The target is a thiamine-binding protein domain-containing protein from Bacteroidota, possibly just one domain of it.

Target sequence: MVLHVQAYYILRFQVNLRIKMNISAQIQFIPLHATEPMAQVDTAIELIENSGLTYEVGPFGTSVEGPKIQVQSLIDQLLSLNTCEEFLLNVQYHIGENRLSNEEKVAKFR

The site is mostly helical, combining the target's N-terminal helix with helices further along the chain. The binder is an 81-residue minibinder with two helices.

Starting design: GLSIEEQLELIDRLFRQVIRARANLYRNERAYLQANASFIDGRASQQDLAEAFRRYDRATKAFEQAFDRYFRARLRWPARQ

Computed backbone of the complex, before any changes:
Amino acid sequence: MVLHVQAYYILRFQVNLRIKMNISAQIQFIPLHATEPMAQVDTAIELIENSGLTYEVGPFGTSVEGPKIQVQSLIDQLLSLNTCEEFLLNVQYHIGENRLSNEEKVAKFR
Amino acid sequence: GLSIEEQLELIDRLFRQVIRARANLYRNERAYLQANASFIDGRASQQDLAEAFRRYDRATKAFEQAFDRYFRARLRWPARQ
Repeated sequence: MVLHVQAYYILRFQVNLRIKMNISAQIQFIPLHATEPMAQVDTAIELIENSGLTYEVGPFGTSVEGPKIQVQSLIDQLLSLNTCEEFLLNVQYHIGENRLSNEEKVAKFR
Repeated sequence: GLSIEEQLELIDRLFRQVIRARANLYRNERAYLQANASFIDGRASQQDLAEAFRRYDRATKAFEQAFDRYFRARLRWPARQ
């Protein structure tokens, strides 16, 4: 039983990390040399829509929320897009144990 | 009820289940990351990636549930009855 004491705290931390490591991100994809820039933006939004993350498309980008690894994987997909030769990718993360969810941040305005 | 020895065996069994669930979680995490890389390379579909994520999500929940069972059994350890 003593063998479980250190493992218990490590496991409890890992469980809390998994539950509390949902993060938020605001993503803006800006193509620079595209014949049809809005089509490239639509492609980026499709990746976000198909990610399985909670999302909302806005006029200045798309917000997402979910597990850290899934958000990071989505950013990797966006960085690896081969349909757009040059682009800016703006990402603002909100991370923290006391983070309000995206819905909680806007609930009083809706 | 359970004797002290049976309670110790239960807690140890639940602990082993947590460790097994964690191993499965990491296996599914690696599979998800590999599916993501394959999707980026055009070797996997969006459906393949979504399925890999669903398996990863189930493994995450199973790990949380295994830990919860272990945690509750540990709280009932004889010194606290």

All structures and binding effects described here are computed, not measured.

## Mutant 1: position 40

The substitution is isoleucine 40 to alanine, in the binder's first helix, where the isoleucine rests against target Asp76, Gln77 and Ser80. The predicted loss is large, and the starting design stays the running best. No reliable binding pose emerges, probably because a methyl group cannot fill the space the isoleucine occupies.

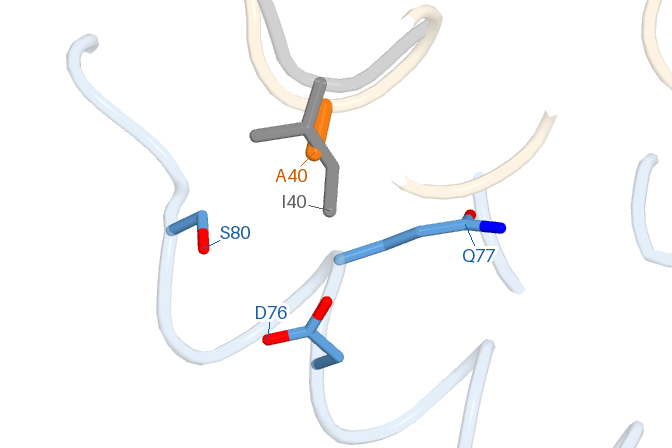
Isoleucine 40 (gray) to alanine (orange), overlaid on the earlier pose, with target Asp76, Gln77 and Ser80 (blue). Each close-up shows one of several predicted models, with close polar atoms joined by dashes; the description keeps to bonds found in a majority of the models.

## Mutant 2: position 74

Arginine 74 to phenylalanine replaces a second-helix residue that touches target Tyr8. The mutant is predicted to bind more tightly and becomes the running best. Phe74 meets target His4, and binder Tyr32 gains a hydrogen bond to target Ser73, though some packing elsewhere is lost. A ring may suit this aromatic patch better than a flexible, charged chain.

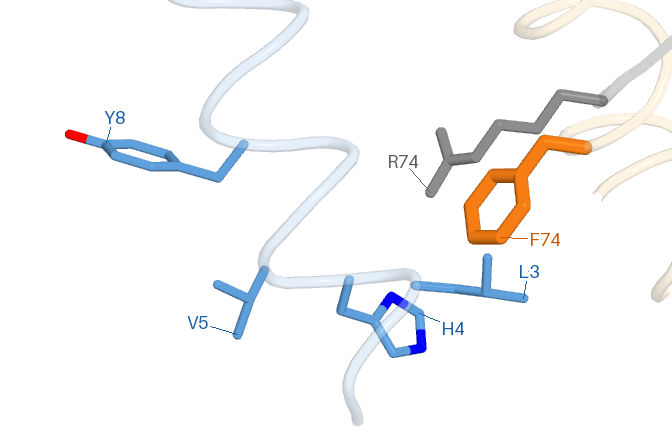
Arginine 74 to phenylalanine, with target His4, Val5 and Tyr8.

## Mutant 3: position 11

Isoleucine 11 to leucine alters a first-helix residue with no persistent target contact. The result is a predicted gain, and it is carried forward. Binder Leu11 reaches target His4, while binder Tyr70 and Phe74 pick up target Tyr8. Moving the side-chain branch outward likely improves the fit.

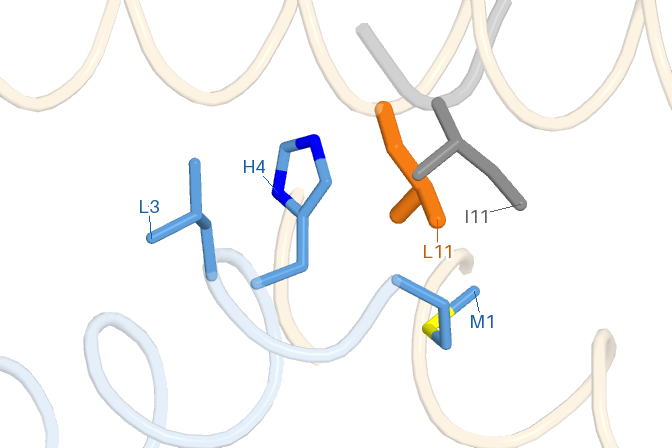
Isoleucine 11 to leucine, with target Met1, Leu3 and His4.

## Mutant 4: positions 40 and 74

Isoleucine 40 to arginine comes with phenylalanine 74 to tyrosine. In the running best, Ile40 touches target Asp76, Gln77 and Ser80, and Phe74 touches target Val5 and Tyr8. The mutant is expected to be a far weaker binder and is dropped. It cannot be placed with confidence. Arginine may crowd a snug site, but the added hydroxyl could also contribute.

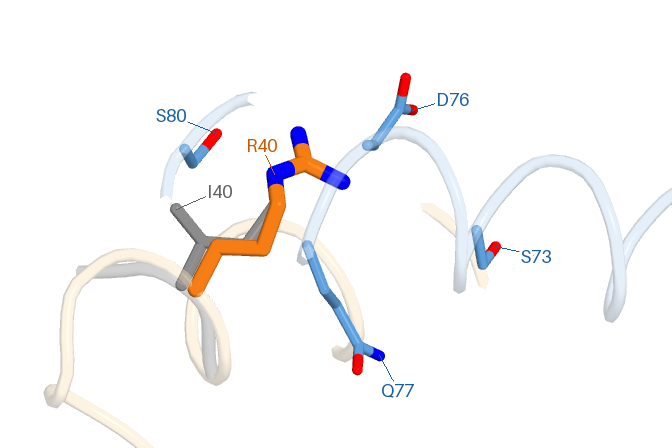
Isoleucine 40 to arginine, overlaid on the earlier pose, with target Asp76, Gln77 and Ser80.

## Mutant 5: position 46

Glutamine 46 to proline replaces a second-helix residue that lies against target Asn50 and hydrogen-bonds to its backbone. This is a much poorer predicted binder than the running best. Proline makes no lasting contact, and binder Asn36 loses its bond to the backbone of target Ser73. Proline may also distort the helix.

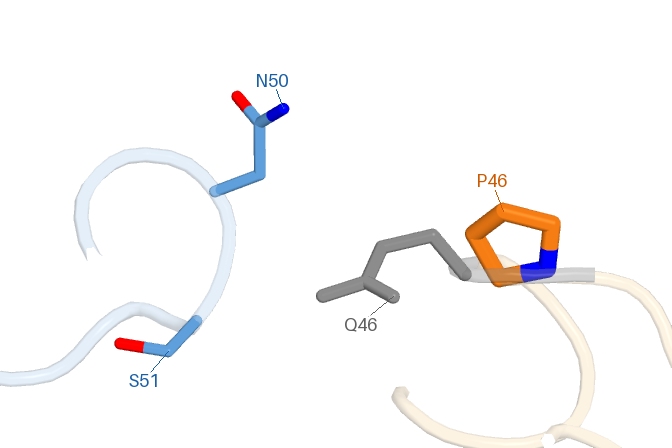
Glutamine 46 to proline, with target Asn50 and Ser51.

## Mutant 6: positions 64 and 70

Glutamate 64 to methionine and tyrosine 70 to asparagine both fall in the second helix. Glu64 touches target Ile19, while Tyr70 hydrogen-bonds to target His4 and nestles among His4, Tyr8 and Leu11. A large predicted loss leaves the running best in place. The pose becomes uncertain. Losing the well-connected ring is the likelier cause, though neither substitution is tested alone.

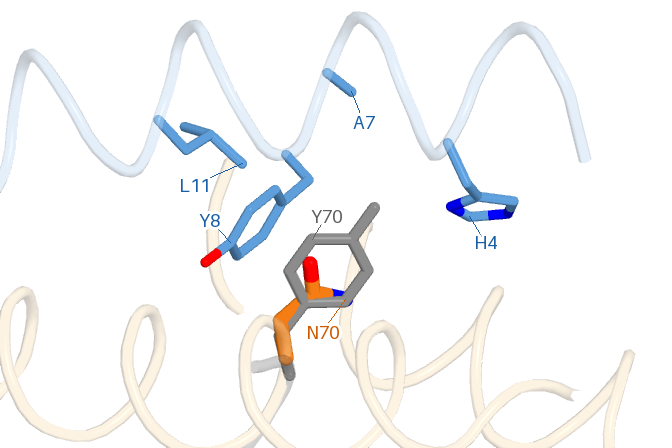
Tyrosine 70 to asparagine, overlaid on the earlier pose, with target His4, Tyr8 and Leu11.

## Mutant 7: position 32

In the first helix, tyrosine 32 to phenylalanine changes a residue that contacts target Ile69 and hydrogen-bonds to target Ser73. The mutant is predicted to bind far more weakly and is not kept. The ring still touches both and adds target Gln70, but its hydrogen bond is gone. Binder Asn36 also trades its bonds to target Gln77 and the Ser73 backbone for another to Ser73. The hydroxyl seems to organize this polar network.

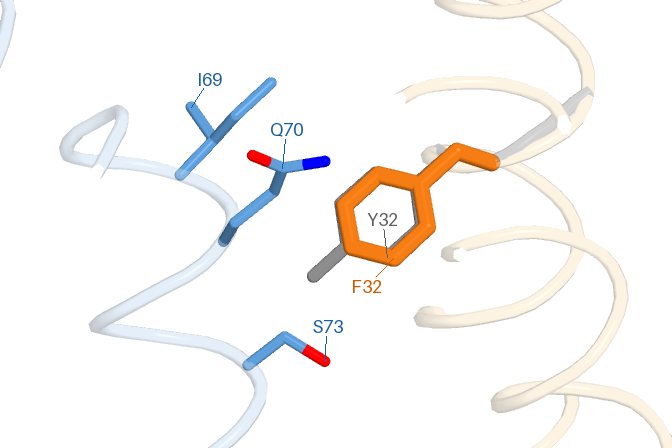
Tyrosine 32 to phenylalanine, the old binder overlaid on the new pose, with target Ile69, Gln70 and Ser73.

## Mutant 8: positions 71 and 77

Phenylalanine 71 to glutamate, in the second helix, is paired with tryptophan 77 to tyrosine, in the following loop. The old residues touch target Tyr8 and Met1, respectively. The pair gives a better predicted binder and a new running best. Glu71 stays against target Tyr8, hydrogen-bonds to it and forms a salt bridge with target Arg12, while Tyr77 has no stable contact. The polar pairing plausibly explains the result, although its effect is not isolated.

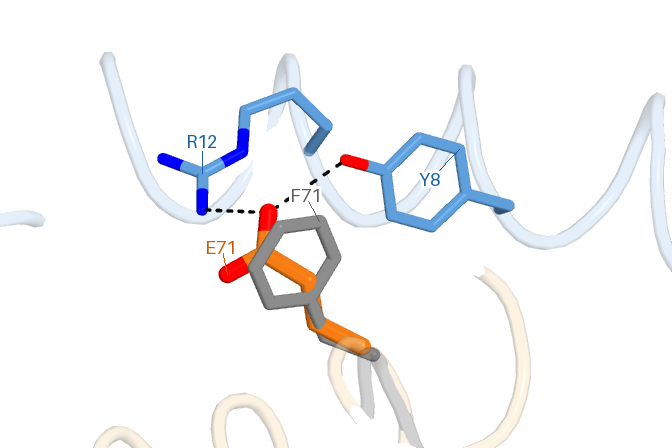
Phenylalanine 71 to glutamate, with target Tyr8 and Arg12.

## Mutant 9: position 81

Glutamine 81 to valine changes the binder's last residue, which touches target Leu3. Predicted binding is essentially unchanged, so the running best stands. Valine only grazes target His4, suggesting that this chain end contributes little.

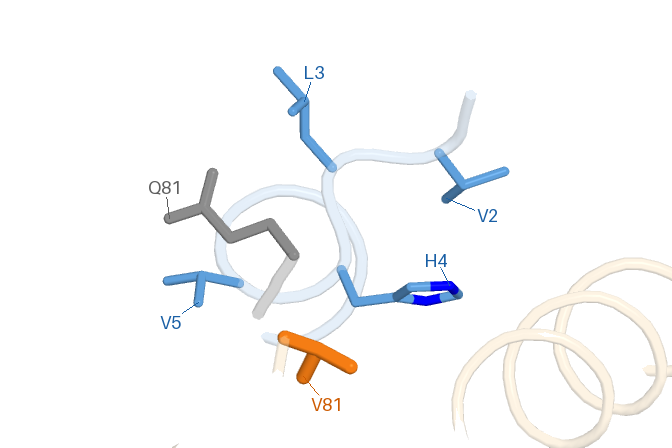
Glutamine 81 to valine, with target Leu3 and His4.

## Mutant 10: positions 56 and 60

The second helix receives tyrosine 56 to tryptophan and threonine 60 to glutamate. Tyr56 leans on target Ile69, and Thr60 has no regular partner in the running best. The outcome is a predicted loss, and neither is kept. Trp56 covers target Pro67 and Ile69, and Glu60 forms a salt bridge with target Arg18, so the contacts do not explain the result.

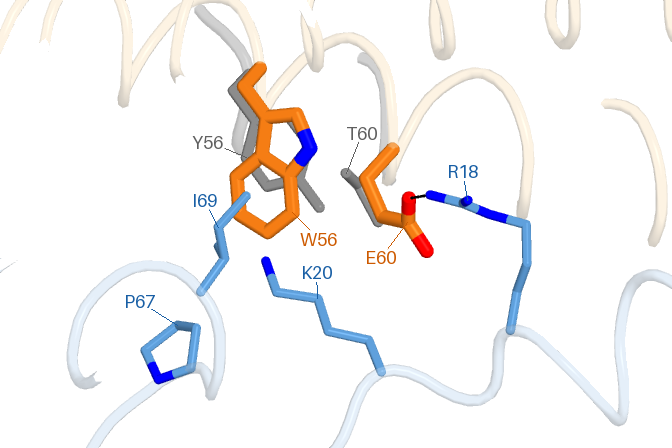
Tyrosine 56 to tryptophan and threonine 60 to glutamate, with target Arg18, Pro67 and Ile69.

## Mutant 11: positions 15 and 67

Phenylalanine 15 to isoleucine and phenylalanine 67 to glutamine alter one ring on each helix. Phe15 touches target Val2, Ala7 and Leu11, and Phe67 spans target Tyr8, Leu11, Arg12 and Val15. This is expected to be a weaker binder than the running best. Ile15 reaches only target His4, and Gln67 only target Tyr8. Together they probably leave nonpolar surface around target Leu11 less covered.

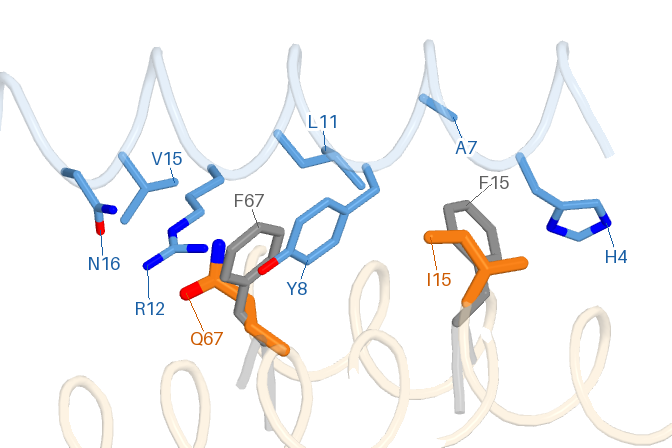
Phenylalanine 15 to isoleucine and phenylalanine 67 to glutamine, with target His4, Tyr8, Leu11 and Val15.

## Mutant 12: position 46

Glutamine 46 to alanine revisits the residue that bonds to the backbone of target Asn50. The mutant is predicted to bind more weakly and is set aside. Like proline, alanine loses the contact, but at a smaller predicted cost. This suggests that the glutamine's contact matters and that proline adds a backbone penalty.

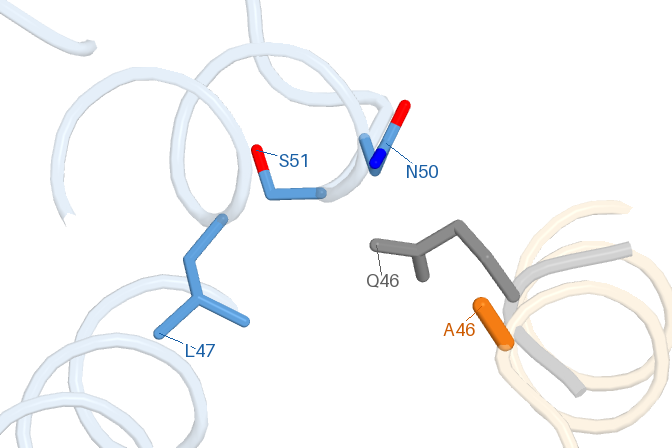
Glutamine 46 to alanine, with target Leu47, Asn50 and Ser51.

## Mutant 13: positions 70 and 81

Tyrosine 70 to serine accompanies glutamine 81 to methionine. Tyr70 engages target His4, Tyr8 and Leu11, and Gln81 touches target Leu3. The predicted loss against the running best is large. Ser70 falls out of contact, Met81 meets target Val5, and binder Leu11 and Asp12 let go of target His4. Since position 81 tolerates valine, the missing tyrosine is the more probable cause.

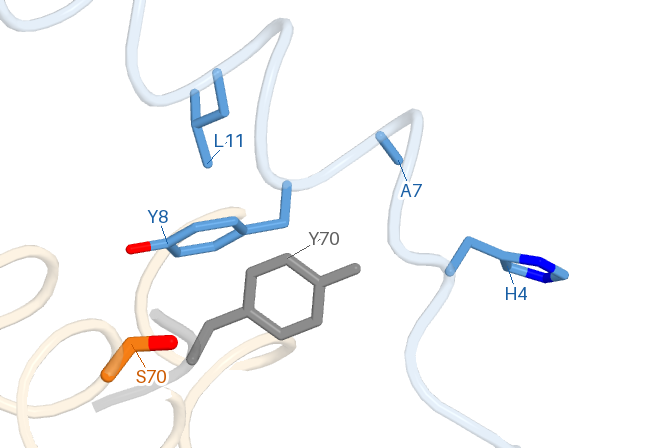
Tyrosine 70 to serine, with target His4, Tyr8 and Leu11.

## Mutant 14: positions 12 and 18

Aspartate 12 to isoleucine and valine 18 to leucine lie in the first helix. Asp12 hydrogen-bonds to target His4, and Val18 touches target Leu11. The mutant is a far poorer predicted binder and is dropped. Leu18 keeps its contact, but Ile12 only brushes target His4, and neighbouring packing loosens. The lost bond and the bulkier leucine may both contribute.

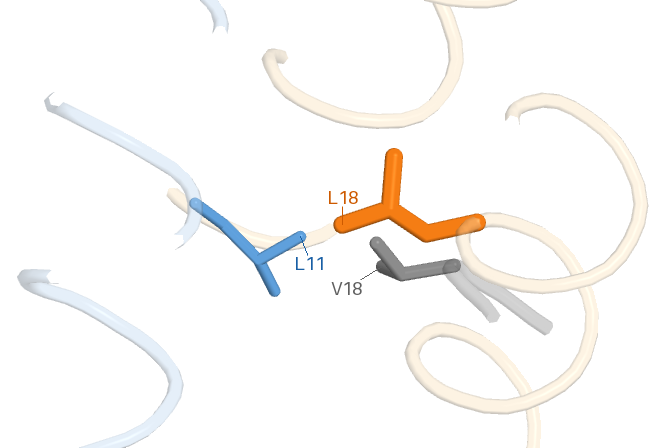
Valine 18 to leucine, with target Leu11.

## Mutant 15: position 12

Aspartate 12 to leucine changes this partner of target His4 alone. A predicted loss follows, so aspartate stays. Leucine hardly meets the histidine, binder Leu11 and Tyr70 lose their packing against it, and binder Phe15 leaves target Val2. The same contacts vanish in mutant 14, suggesting that the aspartate steadies the target's N-terminal end.

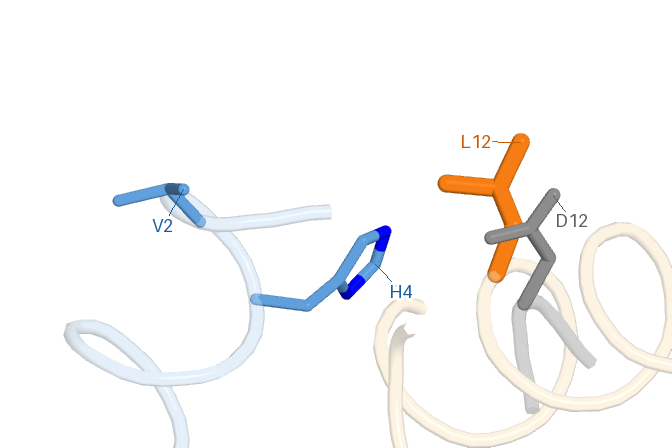
Aspartate 12 to leucine, with target Val2 and His4.

## Mutant 16: positions 8 and 77

Leucine 8 to glutamate, in the first helix, comes with tyrosine 77 to tryptophan. Leu8 skims target His4, and Tyr77 has no settled contact. The mutant is expected to be a stronger binder and becomes the running best. Glu8 remains peripheral, whereas Trp77 lies against target His4. The larger ring may help, as may a charge at the interface edge, but the two cannot be separated.

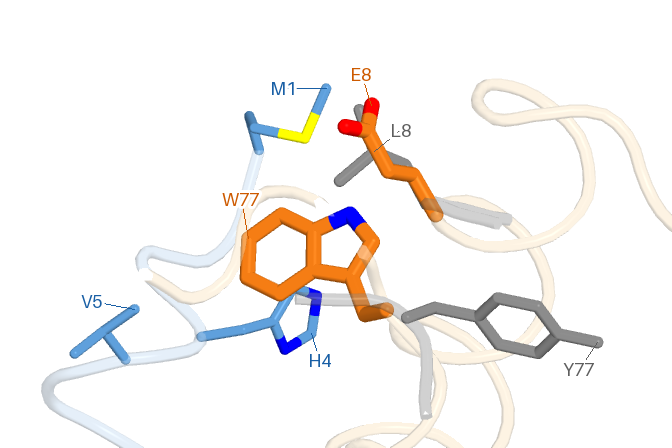
Leucine 8 to glutamate and tyrosine 77 to tryptophan, with target Met1, His4 and Val5.

## Mutant 17: positions 29 and 74

Glutamate 29 to aspartate, in the first helix, joins phenylalanine 74 to asparagine. Glu29 forms a salt bridge with target Arg18 and touches target Ile69, while Phe74 covers target His4, Val5 and Tyr8. The mutant is predicted to bind much more weakly than the running best. No dependable pose is found. A shorter acid, a missing ring or both could be responsible.

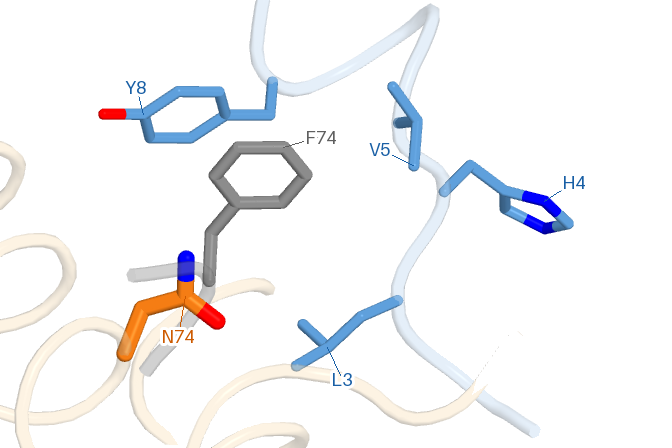
Phenylalanine 74 to asparagine, overlaid on the earlier pose, with target His4, Val5 and Tyr8.

## Mutant 18: positions 63 and 74

Phenylalanine 63 to valine and phenylalanine 74 to isoleucine replace second-helix rings. Phe63 touches target Val15, and Phe74 touches target His4, Val5 and Tyr8. This poorer predicted binder is not kept. Val63 scarcely reaches the target, Ile74 loses target Val5, and binder Glu71 loses its salt bridge. Smaller, branched side chains probably fill these spaces less well.

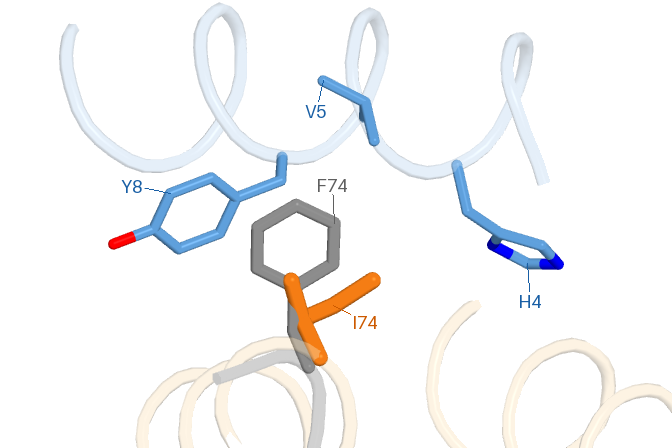
Phenylalanine 74 to isoleucine, with target His4, Val5 and Tyr8.

## The overall best

Mutant 16 is the best design, with a confidently modelled interface and a large predicted gain over the start. It carries leucine 8 to glutamate, isoleucine 11 to leucine, phenylalanine 71 to glutamate and arginine 74 to phenylalanine, with the original tryptophan back at position 77.

Final design: GLSIEEQEELLDRLFRQVIRARANLYRNERAYLQANASFIDGRASQQDLAEAFRRYDRATKAFEQAFDRYERAFLRWPARQ

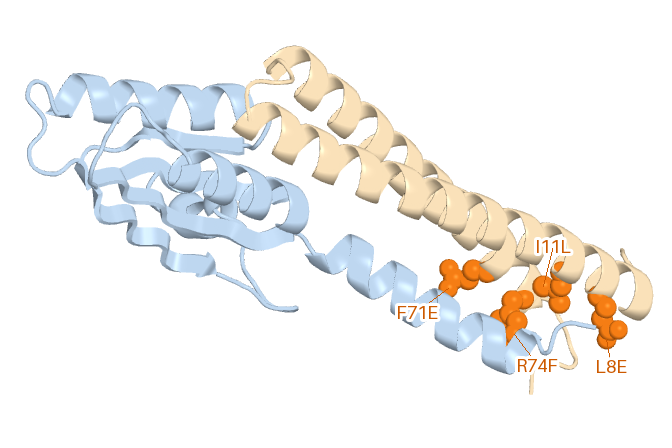
The final complex, with the target pale blue, the binder pale orange and side chains that differ from the start as orange spheres.

## What this target wants

Along the target's N-terminal helix, the predictions favor leucine at binder position 11 and phenylalanine at 74, with a hydrogen-bonding aspartate at 12 facing target His4. Paired substitutions also support aromatic rings at binder positions 15, 63, 67 and 70, and a glutamate at 71 beside target Tyr8 and Arg12.

Across the rest of the site, they favor isoleucine at binder position 40, a tyrosine hydroxyl at 32 for target Ser73, and a glutamine at 46 for the backbone of target Asn50. They disfavor shrinking the nonpolar anchors, replacing hydrogen-bonding side chains with nonpolar ones, and placing proline at 46. Added contacts alone, as at binder positions 56 and 60, do not ensure a predicted gain.